# Nanobody mutations against a bacterial META domain-containing protein

Target, a META domain-containing protein: MKALILNFFVALLSFGLNTCTKNPAAVADKVLVDTEWNLLSFEVIGVGESDRGSDGIFLFFKKDSTFKGRSSTNSYYGIYEAGRDDSLYIDIIASTKVGVPAGSRYGEYLQALRNSSAYEIEKKKLRIIYDDRTKALNFKAE

Starting nanobody (both chains are numbered sequentially): DVQLQESGGGLVQAGGSLRLSCAASGSIFDFDMTGWWRQAPGKEREFVARILQDGDTRLADSVKGRFTISIDSAENTLALQMNRLKPEDTAVYYCFALSEEIYWGQGTQVTVSS

Predicted structure:
């Protein structure tokens, strides 16, 4: 089940607390932004998932259409677009070049983000779908 | 402290052209990425175009072939050349500059009449 969240910027100052109607011109998903997403696993859809290489990787989407993230000793950032149709596009600027530990999937992770096309959110879980909807990255909010 | 100021917006008839400029208070080359977003009334903010320090560009599908993004090193400005404008291009256009932090301009209105 997809969750589409529509936000409305224009109405922020004009509405009362409990009776405000959300503006359809807002960001696609309020839960997506301002949340630290910690990578839990790499998934091959319909096959299975593995937490190998996921430790210490996180992703943070800002309301200003930028994102940032880290691995153990590296950082990455860029811009993103998230649509109300669950579409996701991630445009990564280069990360730091500190050596990647043995067994890490950091390079694969960055490439997965670059090849992403959609996302799904349910409660504290984020699933980013990539490689023509054949694979996913699974995250948990912390 | 970085400040960005857009100019070149205005009213133009469909099929016309406008050139937007964005001046930075510091060097435009201090940023890894610079570009443009736009927001029409009642709509979500929409990506338009960006350019990297190495000259690599990306444009949204909706403007590809009509808009061109560039940096004028002599003027220290980011530019957006907008050709064959359509009424659906009507929006406030914001320039942005990104390193580890993002900076936004105040916006310039572009209105395309039919």
């Amino acid at each position: 089940m997809k969750a589409l969240i529509l936000n409305f910027f224009v109405a922020l100052l004009s509405f009362g607390l409990n009776t405000c109607t959300k503006n359809p011109a807002a960001v696609a998903d309020k839960v997506l932004v301002d949340t630290e997403w910690n990578l839990l696993s790499f998934e091959v859809i319909g096959v299975g998932e593995s937490d190998r290489g996921s430790d210490g990787i996180f992703l943070f989407f800002k309301k200003d259409s930028t994102f940032k993230g880290r691995s153990s000793t590296n950082s990455y950032y860029g811009i993103y677009e998230a649509g109300r149709d669950d579409s996701l596009y991630i445009d990564i600027i280069a990360s730091t070049k500190v050596g990647v530990p043995a067994g890490s999937r950091y390079g694969e992770y960055l490439q997965a983000l670059r090849n992403s096309s959609a996302y799904e959110i349910e409660k504290k879980k984020l699933r980013i779908i990539y490689d023509d909807r054949t694979k996913a990255l699974n995250f948990k909010a912390e | 402290d970085v400040q960005l100021q857009e100019s070149g917006g205005g009213l133009v008839q469909a099929g016309g052209s406008l050139r937007l400029s964005c001046a930075a208070s510091g060097s435009i080359f201090d940023f890894d990425m610079t570009g443009w977003w736009r927001q029409a009334p009642g709509k979500e903010r929409e990506f338009v175009a960006r350019i990297l320090q190495d000259g690599d560009t990306r444009l949204a599908d909706s403007v590809k072939g009509r808009f061109t993004i560039s940096i004028d090193s002599a003027e220290n400005t980011l530019a957006l050349q907008m050709n064959r404008l359509k009424p659906e291009d009507t929006a406030v256009y914001y320039c942005f500059a990104l390193s580890e932090e993002i900076y936004w301009g105040q916006g310039t209105q572009v209105t395309v009449s039919s």

All structures and outcomes here come from computation, not from experiment.

## Candidate 1: L98A

The sequence containing L98A is predicted to bind far more loosely than the starting design. In the binder's CDR3, L98 rests against target strand residues Y77, G78 and I93. Alanine yields no reliable binding pose, probably because a methyl group cannot fill the space over this patch. The starting sequence remains the working design.

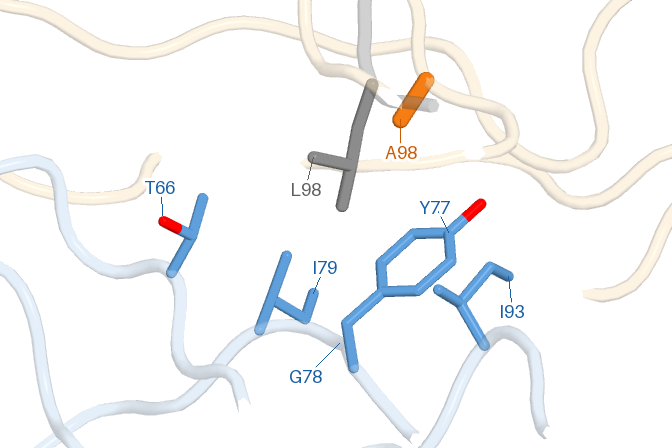
L98A near target Y77, G78 and I93, with the old side chain gray, the new one orange and target residues blue. Each close-up shows one of several predicted models, with close polar atoms joined by dashes; the description keeps to bonds found in a majority of the models.

## Candidate 2: M33F

With M33F, predicted binding gets much worse. The binder's M33, in CDR1, lies against target I79 and I93, whereas the phenylalanine variant cannot be placed with confidence. Both side chains are nonpolar, so the likely problem is shape: a rigid ring cannot bend around the isoleucines as methionine can. M33 stays.

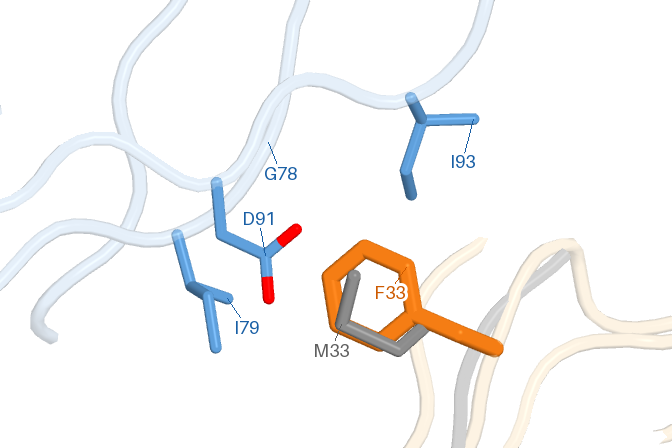
M33F laid onto the earlier design's pose, near target I79 and I93.

## Candidate 3: I102P

For the binder carrying I102P, modelled association is strongly favored over the working design. Proline at this CDR3 position touches target D64 and T66, just as isoleucine does. Elsewhere, binder D32, W37 and F96 gain packing against target Y77, I79 and T66, respectively, while binder R45 loses its hydrogen bond to the target K63 backbone.

Proline restricts backbone motion and may hold CDR3 in a shape that seats the neighboring surface better. I102P enters the working design.

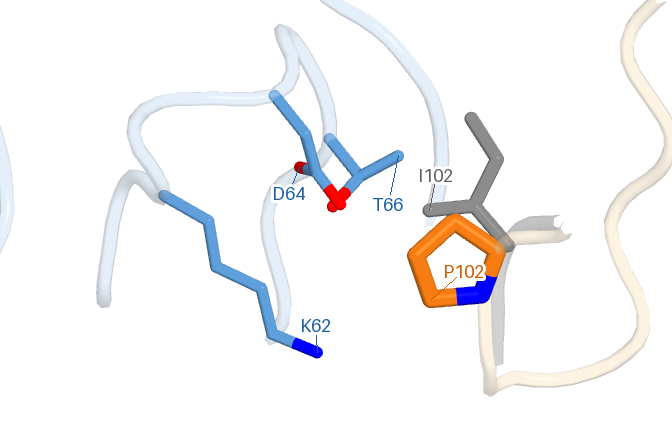
I102P beside target K62, D64 and T66.

## Candidate 4: R58V+F96M

Predicted engagement of the target by the R58V+F96M variant strengthens. In CDR2, binder R58 forms salt bridges with target E81 and D91 and lies against Y89; valine only grazes Y89. In CDR3, binder F96 packs against target T66 and I79, which methionine just brushes. Binder framework residue W104 gains a hydrogen bond to target D64.

These mostly diminished contacts do not explain the gain, and neither mutation can be credited separately. Both are carried forward, giving the working design I102P+R58V+F96M.

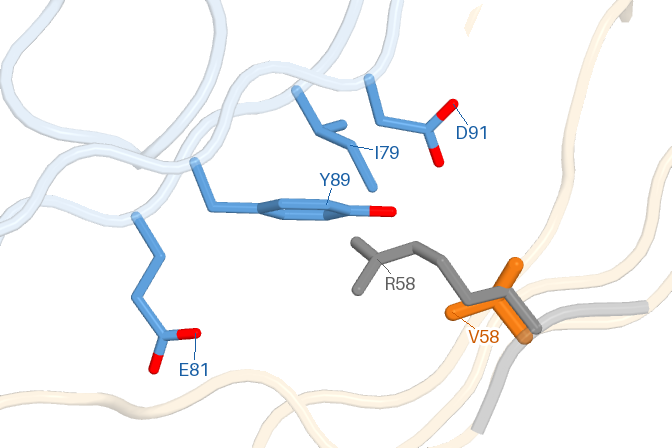
R58V with target I79, E81, Y89 and D91.

## Candidate 5: R50N

The R50N sequence is expected to bind much more loosely than the working design. The binder's R50, in CDR2, lies along target I79 and forms a salt bridge with D91. Asparagine is shorter and neutral, and no dependable pose emerges. The site appears to need arginine's reach, its charge or both, so R50 stays.

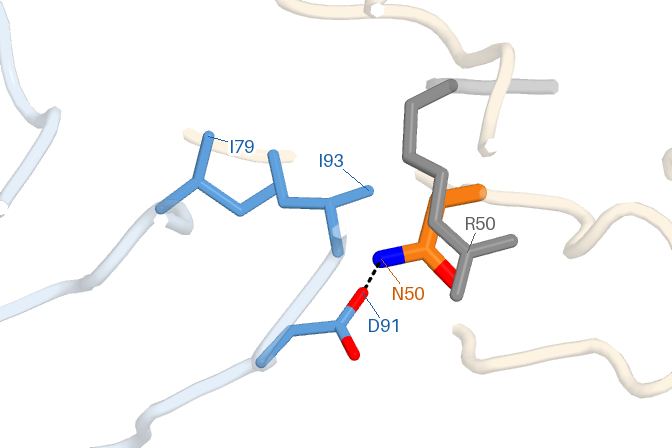
R50N near target I79, D91 and I93.

## Candidate 6: D32I+L52M

When it comes to D32I+L52M, computed binding falls sharply. Binder D32 in CDR1 packs against and hydrogen-bonds to target Y77, while binder L52 in CDR2 meets target I93. The variant's placement is uncertain. Isoleucine's side chain cannot hydrogen-bond, and methionine changes the nonpolar fit, so either could be responsible. Neither is kept.

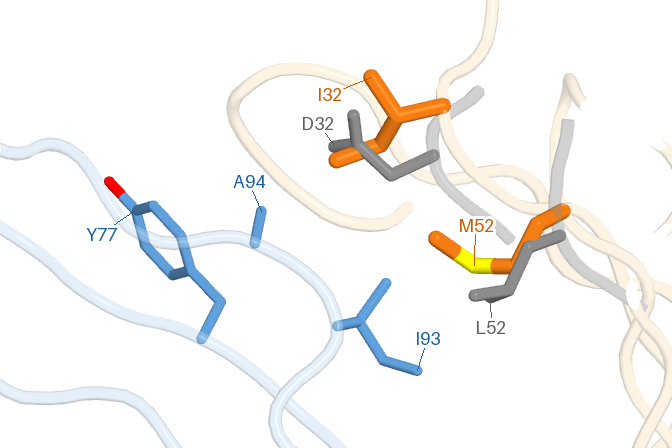
D32I+L52M with target Y77, I93 and A94.

## Candidate 7: R50H+V58N

For the binder carrying R50H+V58N, predicted association is heavily disfavored, and no convincing pose is found. Histidine is shorter than arginine and usually neutral, making it a doubtful partner for target D91. Binder V58 has only a glancing contact with target Y89 to lose. This points toward binder position 50, although the pair does not isolate it. Both mutations are dropped.

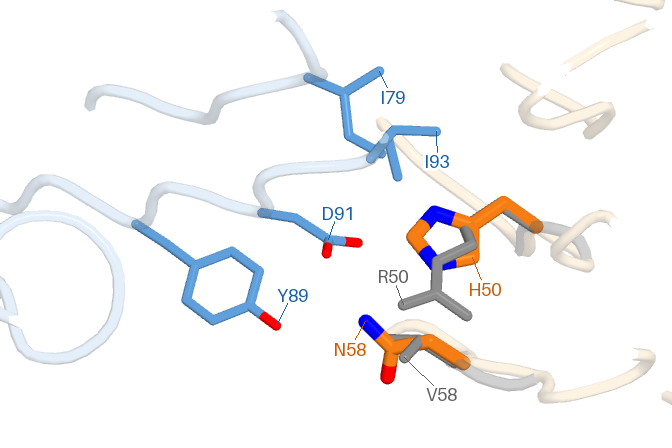
R50H+V58N laid onto the earlier design's pose, near target I79, Y89 and D91.

## Candidate 8: M33L

Modelled engagement by the M33L variant wanes markedly. Leucine still meets target I79 and I93, as methionine does, but binder L98 loses its contact with I93. A branched side chain may disturb the shared packing around that isoleucine. Together with M33F, this suggests that the site prefers a flexible, unbranched chain. M33 is retained.

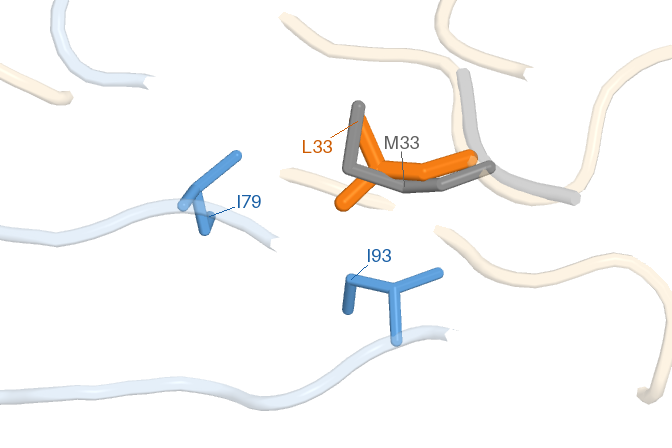
M33L against target I79 and I93.

## Candidate 9: E101K

The sequence containing E101K is predicted to bind more loosely. Binder E101, in CDR3, forms a salt bridge with target K62, while lysine finds no lasting partner. Binder W104 also loses its hydrogen bond to target D64, though binder R45 gains one to that residue's backbone. Replacing an attractive charge pair with like charges plausibly explains the decline. E101 stays.

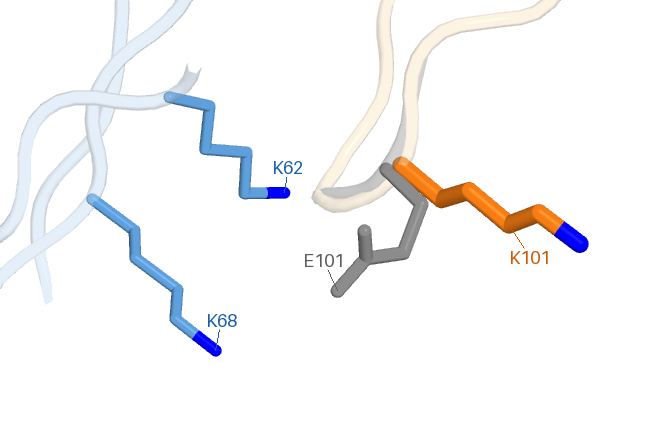
E101K near target K62 and K68.

## Candidate 10: R50Y+S99G

With R50Y+S99G, predicted binding gets much worse, and the complex has no well-defined pose. Tyrosine at binder position 50 cannot reproduce the salt bridge to target D91. Binder S99 in CDR3 only skims target Y77, but glycine could loosen that loop. Their effects cannot be separated, and the working design is unchanged.

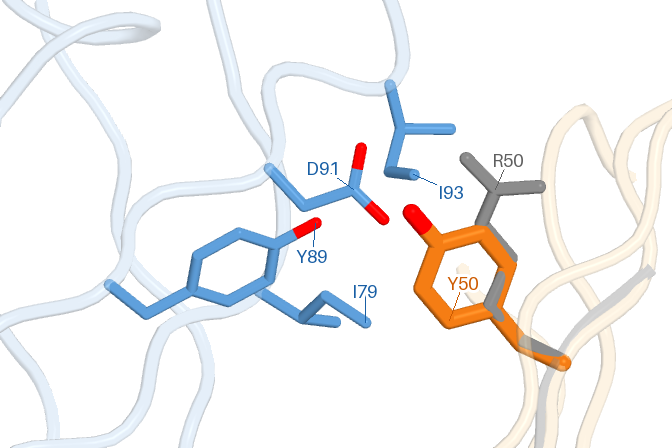
R50Y laid onto the earlier design's pose, near target I79, D91 and I93.

## Candidate 11: R50L+S99R

For the binder carrying R50L+S99R, computed association is far less favorable than for the working design. No trustworthy pose results. Leucine could suit target I79 but offers D91 no charge. The new arginine replaces a serine at the edge of target Y77 and evidently does not compensate; its bulk may add a problem of its own. Neither mutation is adopted.

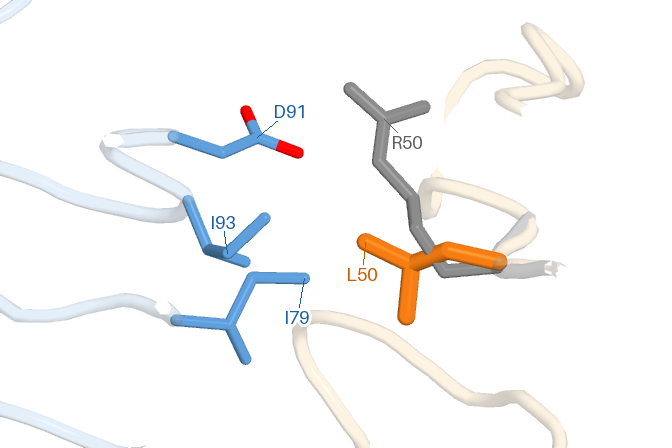
R50L laid onto the earlier design's pose, near target I79, D91 and I93.

## Candidate 12: D32E+L98T

Predicted engagement by the D32E+L98T variant drops steeply, leaving its placement unresolved. Glutamate keeps binder D32's charge, but its extra length may misalign the hydrogen bond to target Y77. Threonine is smaller and more polar than the leucine covering target Y77, G78 and I93. That echoes L98A, though either mutation could contribute. Both are set aside.

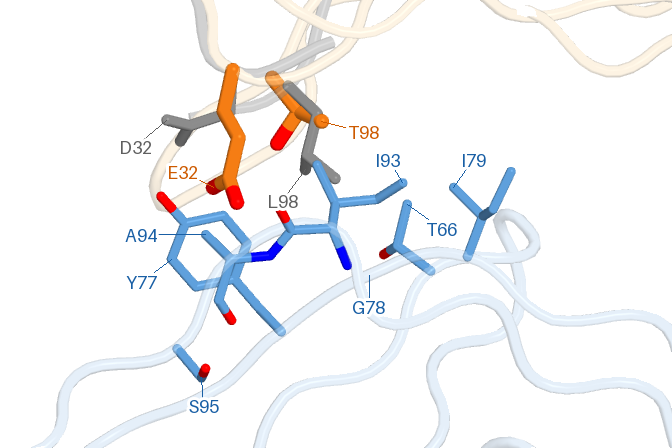
D32E+L98T laid onto the earlier design's pose, near target Y77, G78 and I93.

## Candidate 13: R50N+L52V

The R50N+L52V sequence is expected to bind far more loosely and has no reliable pose. It removes the arginine pairing with target D91 and shortens the side chain meeting target I93. R50N alone already gives such a result, so L52V provides no rescue, but its own effect is unknown. The working design stands.

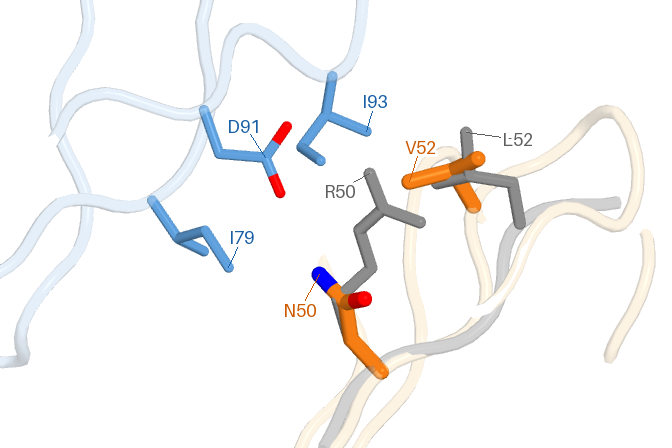
R50N+L52V laid onto the earlier design's pose, near target I79, D91 and I93.

## Candidate 14: R50Y+S99E

As for R50Y+S99E, modelled binding worsens greatly, again without a credible pose. Tyrosine removes the positive charge facing target D91, while glutamate adds a negative charge where binder S99 grazes target Y77. The similar outcome of R50Y+S99G makes the shared loss of arginine the likelier cause. Neither mutation is carried forward.

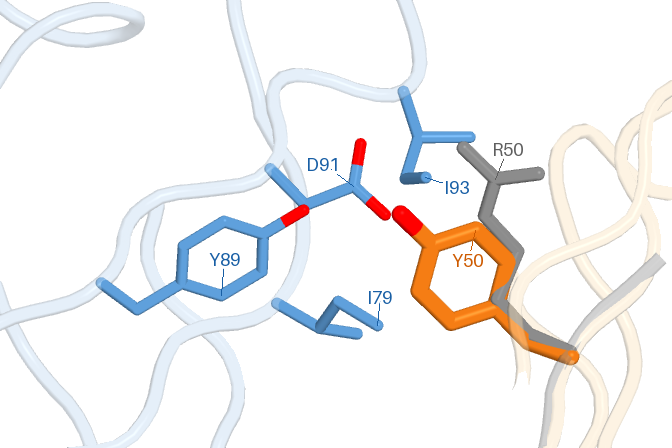
R50Y laid onto the earlier design's pose, with target I79, Y89 and D91.

## Candidate 15: L52K+V58P

For the binder carrying L52K+V58P, predicted association is strongly disfavored. Lysine preserves L52's packing against target I93 and adds a salt bridge to D91. Proline gives up V58's light touch on target Y89, and binder framework residue F47 loses contact with target I79.

Proline may distort the backbone, or lysine may crowd the like-charged binder R50. Whatever the cause, the added salt bridge is not enough, and the pair is discarded.

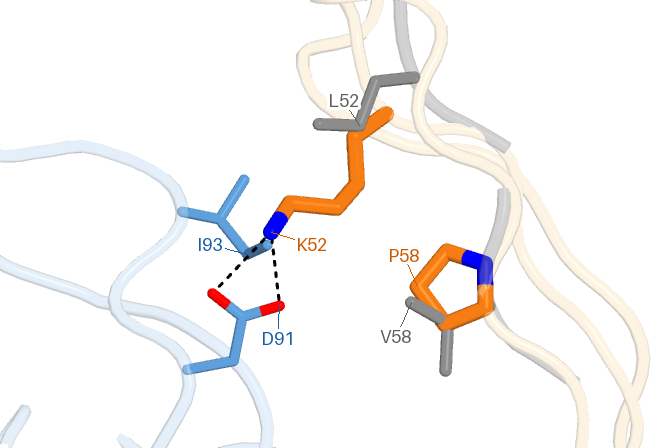
L52K+V58P near target D91 and I93, with the old binder laid onto the new pose.

## Candidate 16: P102F

Computed engagement by the P102F variant weakens greatly. Binder P102 sits against target T66, whereas phenylalanine leaves the pose uncertain. The original isoleucine does support a pose, so lost rigidity is probably only part of the explanation: the aromatic ring may also be too large. P102 stays.

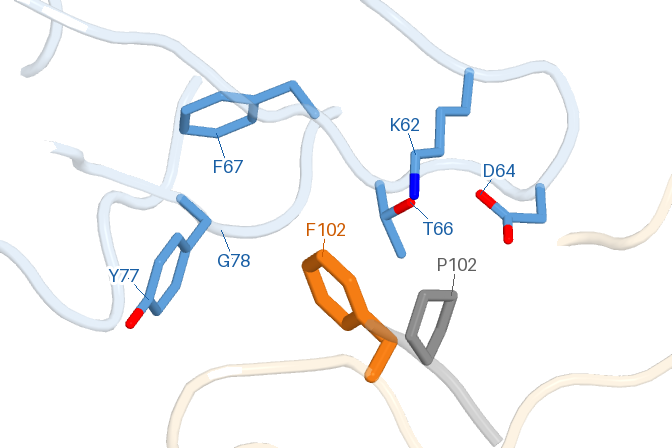
P102F near target K62, D64 and T66.

## The resulting design

The best design overall is candidate 4, carrying I102P+R58V+F96M. It has a confidently modelled interface and is predicted to bind far better than the starting nanobody.

Final sequence: DVQLQESGGGLVQAGGSLRLSCAASGSIFDFDMTGWWRQAPGKEREFVARILQDGDTVLADSVKGRFTISIDSAENTLALQMNRLKPEDTAVYYCMALSEEPYWGQGTQVTVSS

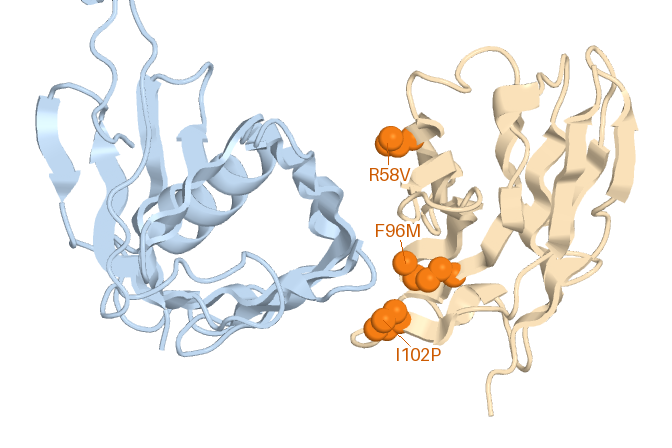
The whole final complex, with the target pale blue, the binder pale orange and side chains that differ from the start as orange spheres.

## What this target wants from a binder

The predictions favor closely fitted nonpolar side chains over target strand residues Y77, G78, I79 and I93. Binder M33 supplies a flexible, unbranched chain and L98 supplies aliphatic bulk, supported by W37, F47 and L52. Binder D32 and E100 also meet target Y77, with D32 providing a hydrogen bond.

Around this patch, the models favor a long, positive R50 facing target D91 and an acidic E101 facing target K62. Binder E44 pairs with target loop residue R84, and binder W104 hydrogen-bonds to target D64, though neither binder position is varied. Compact, rigid proline suits binder position 102 beside target T66. V58 and M96 are favored as a pair, so the salt bridges of binder R58 appear dispensable in that setting.

The predictions argue against replacing binder R50, shrinking L98, putting leucine or phenylalanine at 33, reversing the charge at 101, or placing a bulky ring at 102. Changes at binder positions 32, 52 and 99 fare poorly too, but only appear in pairs, so their individual tolerance remains open.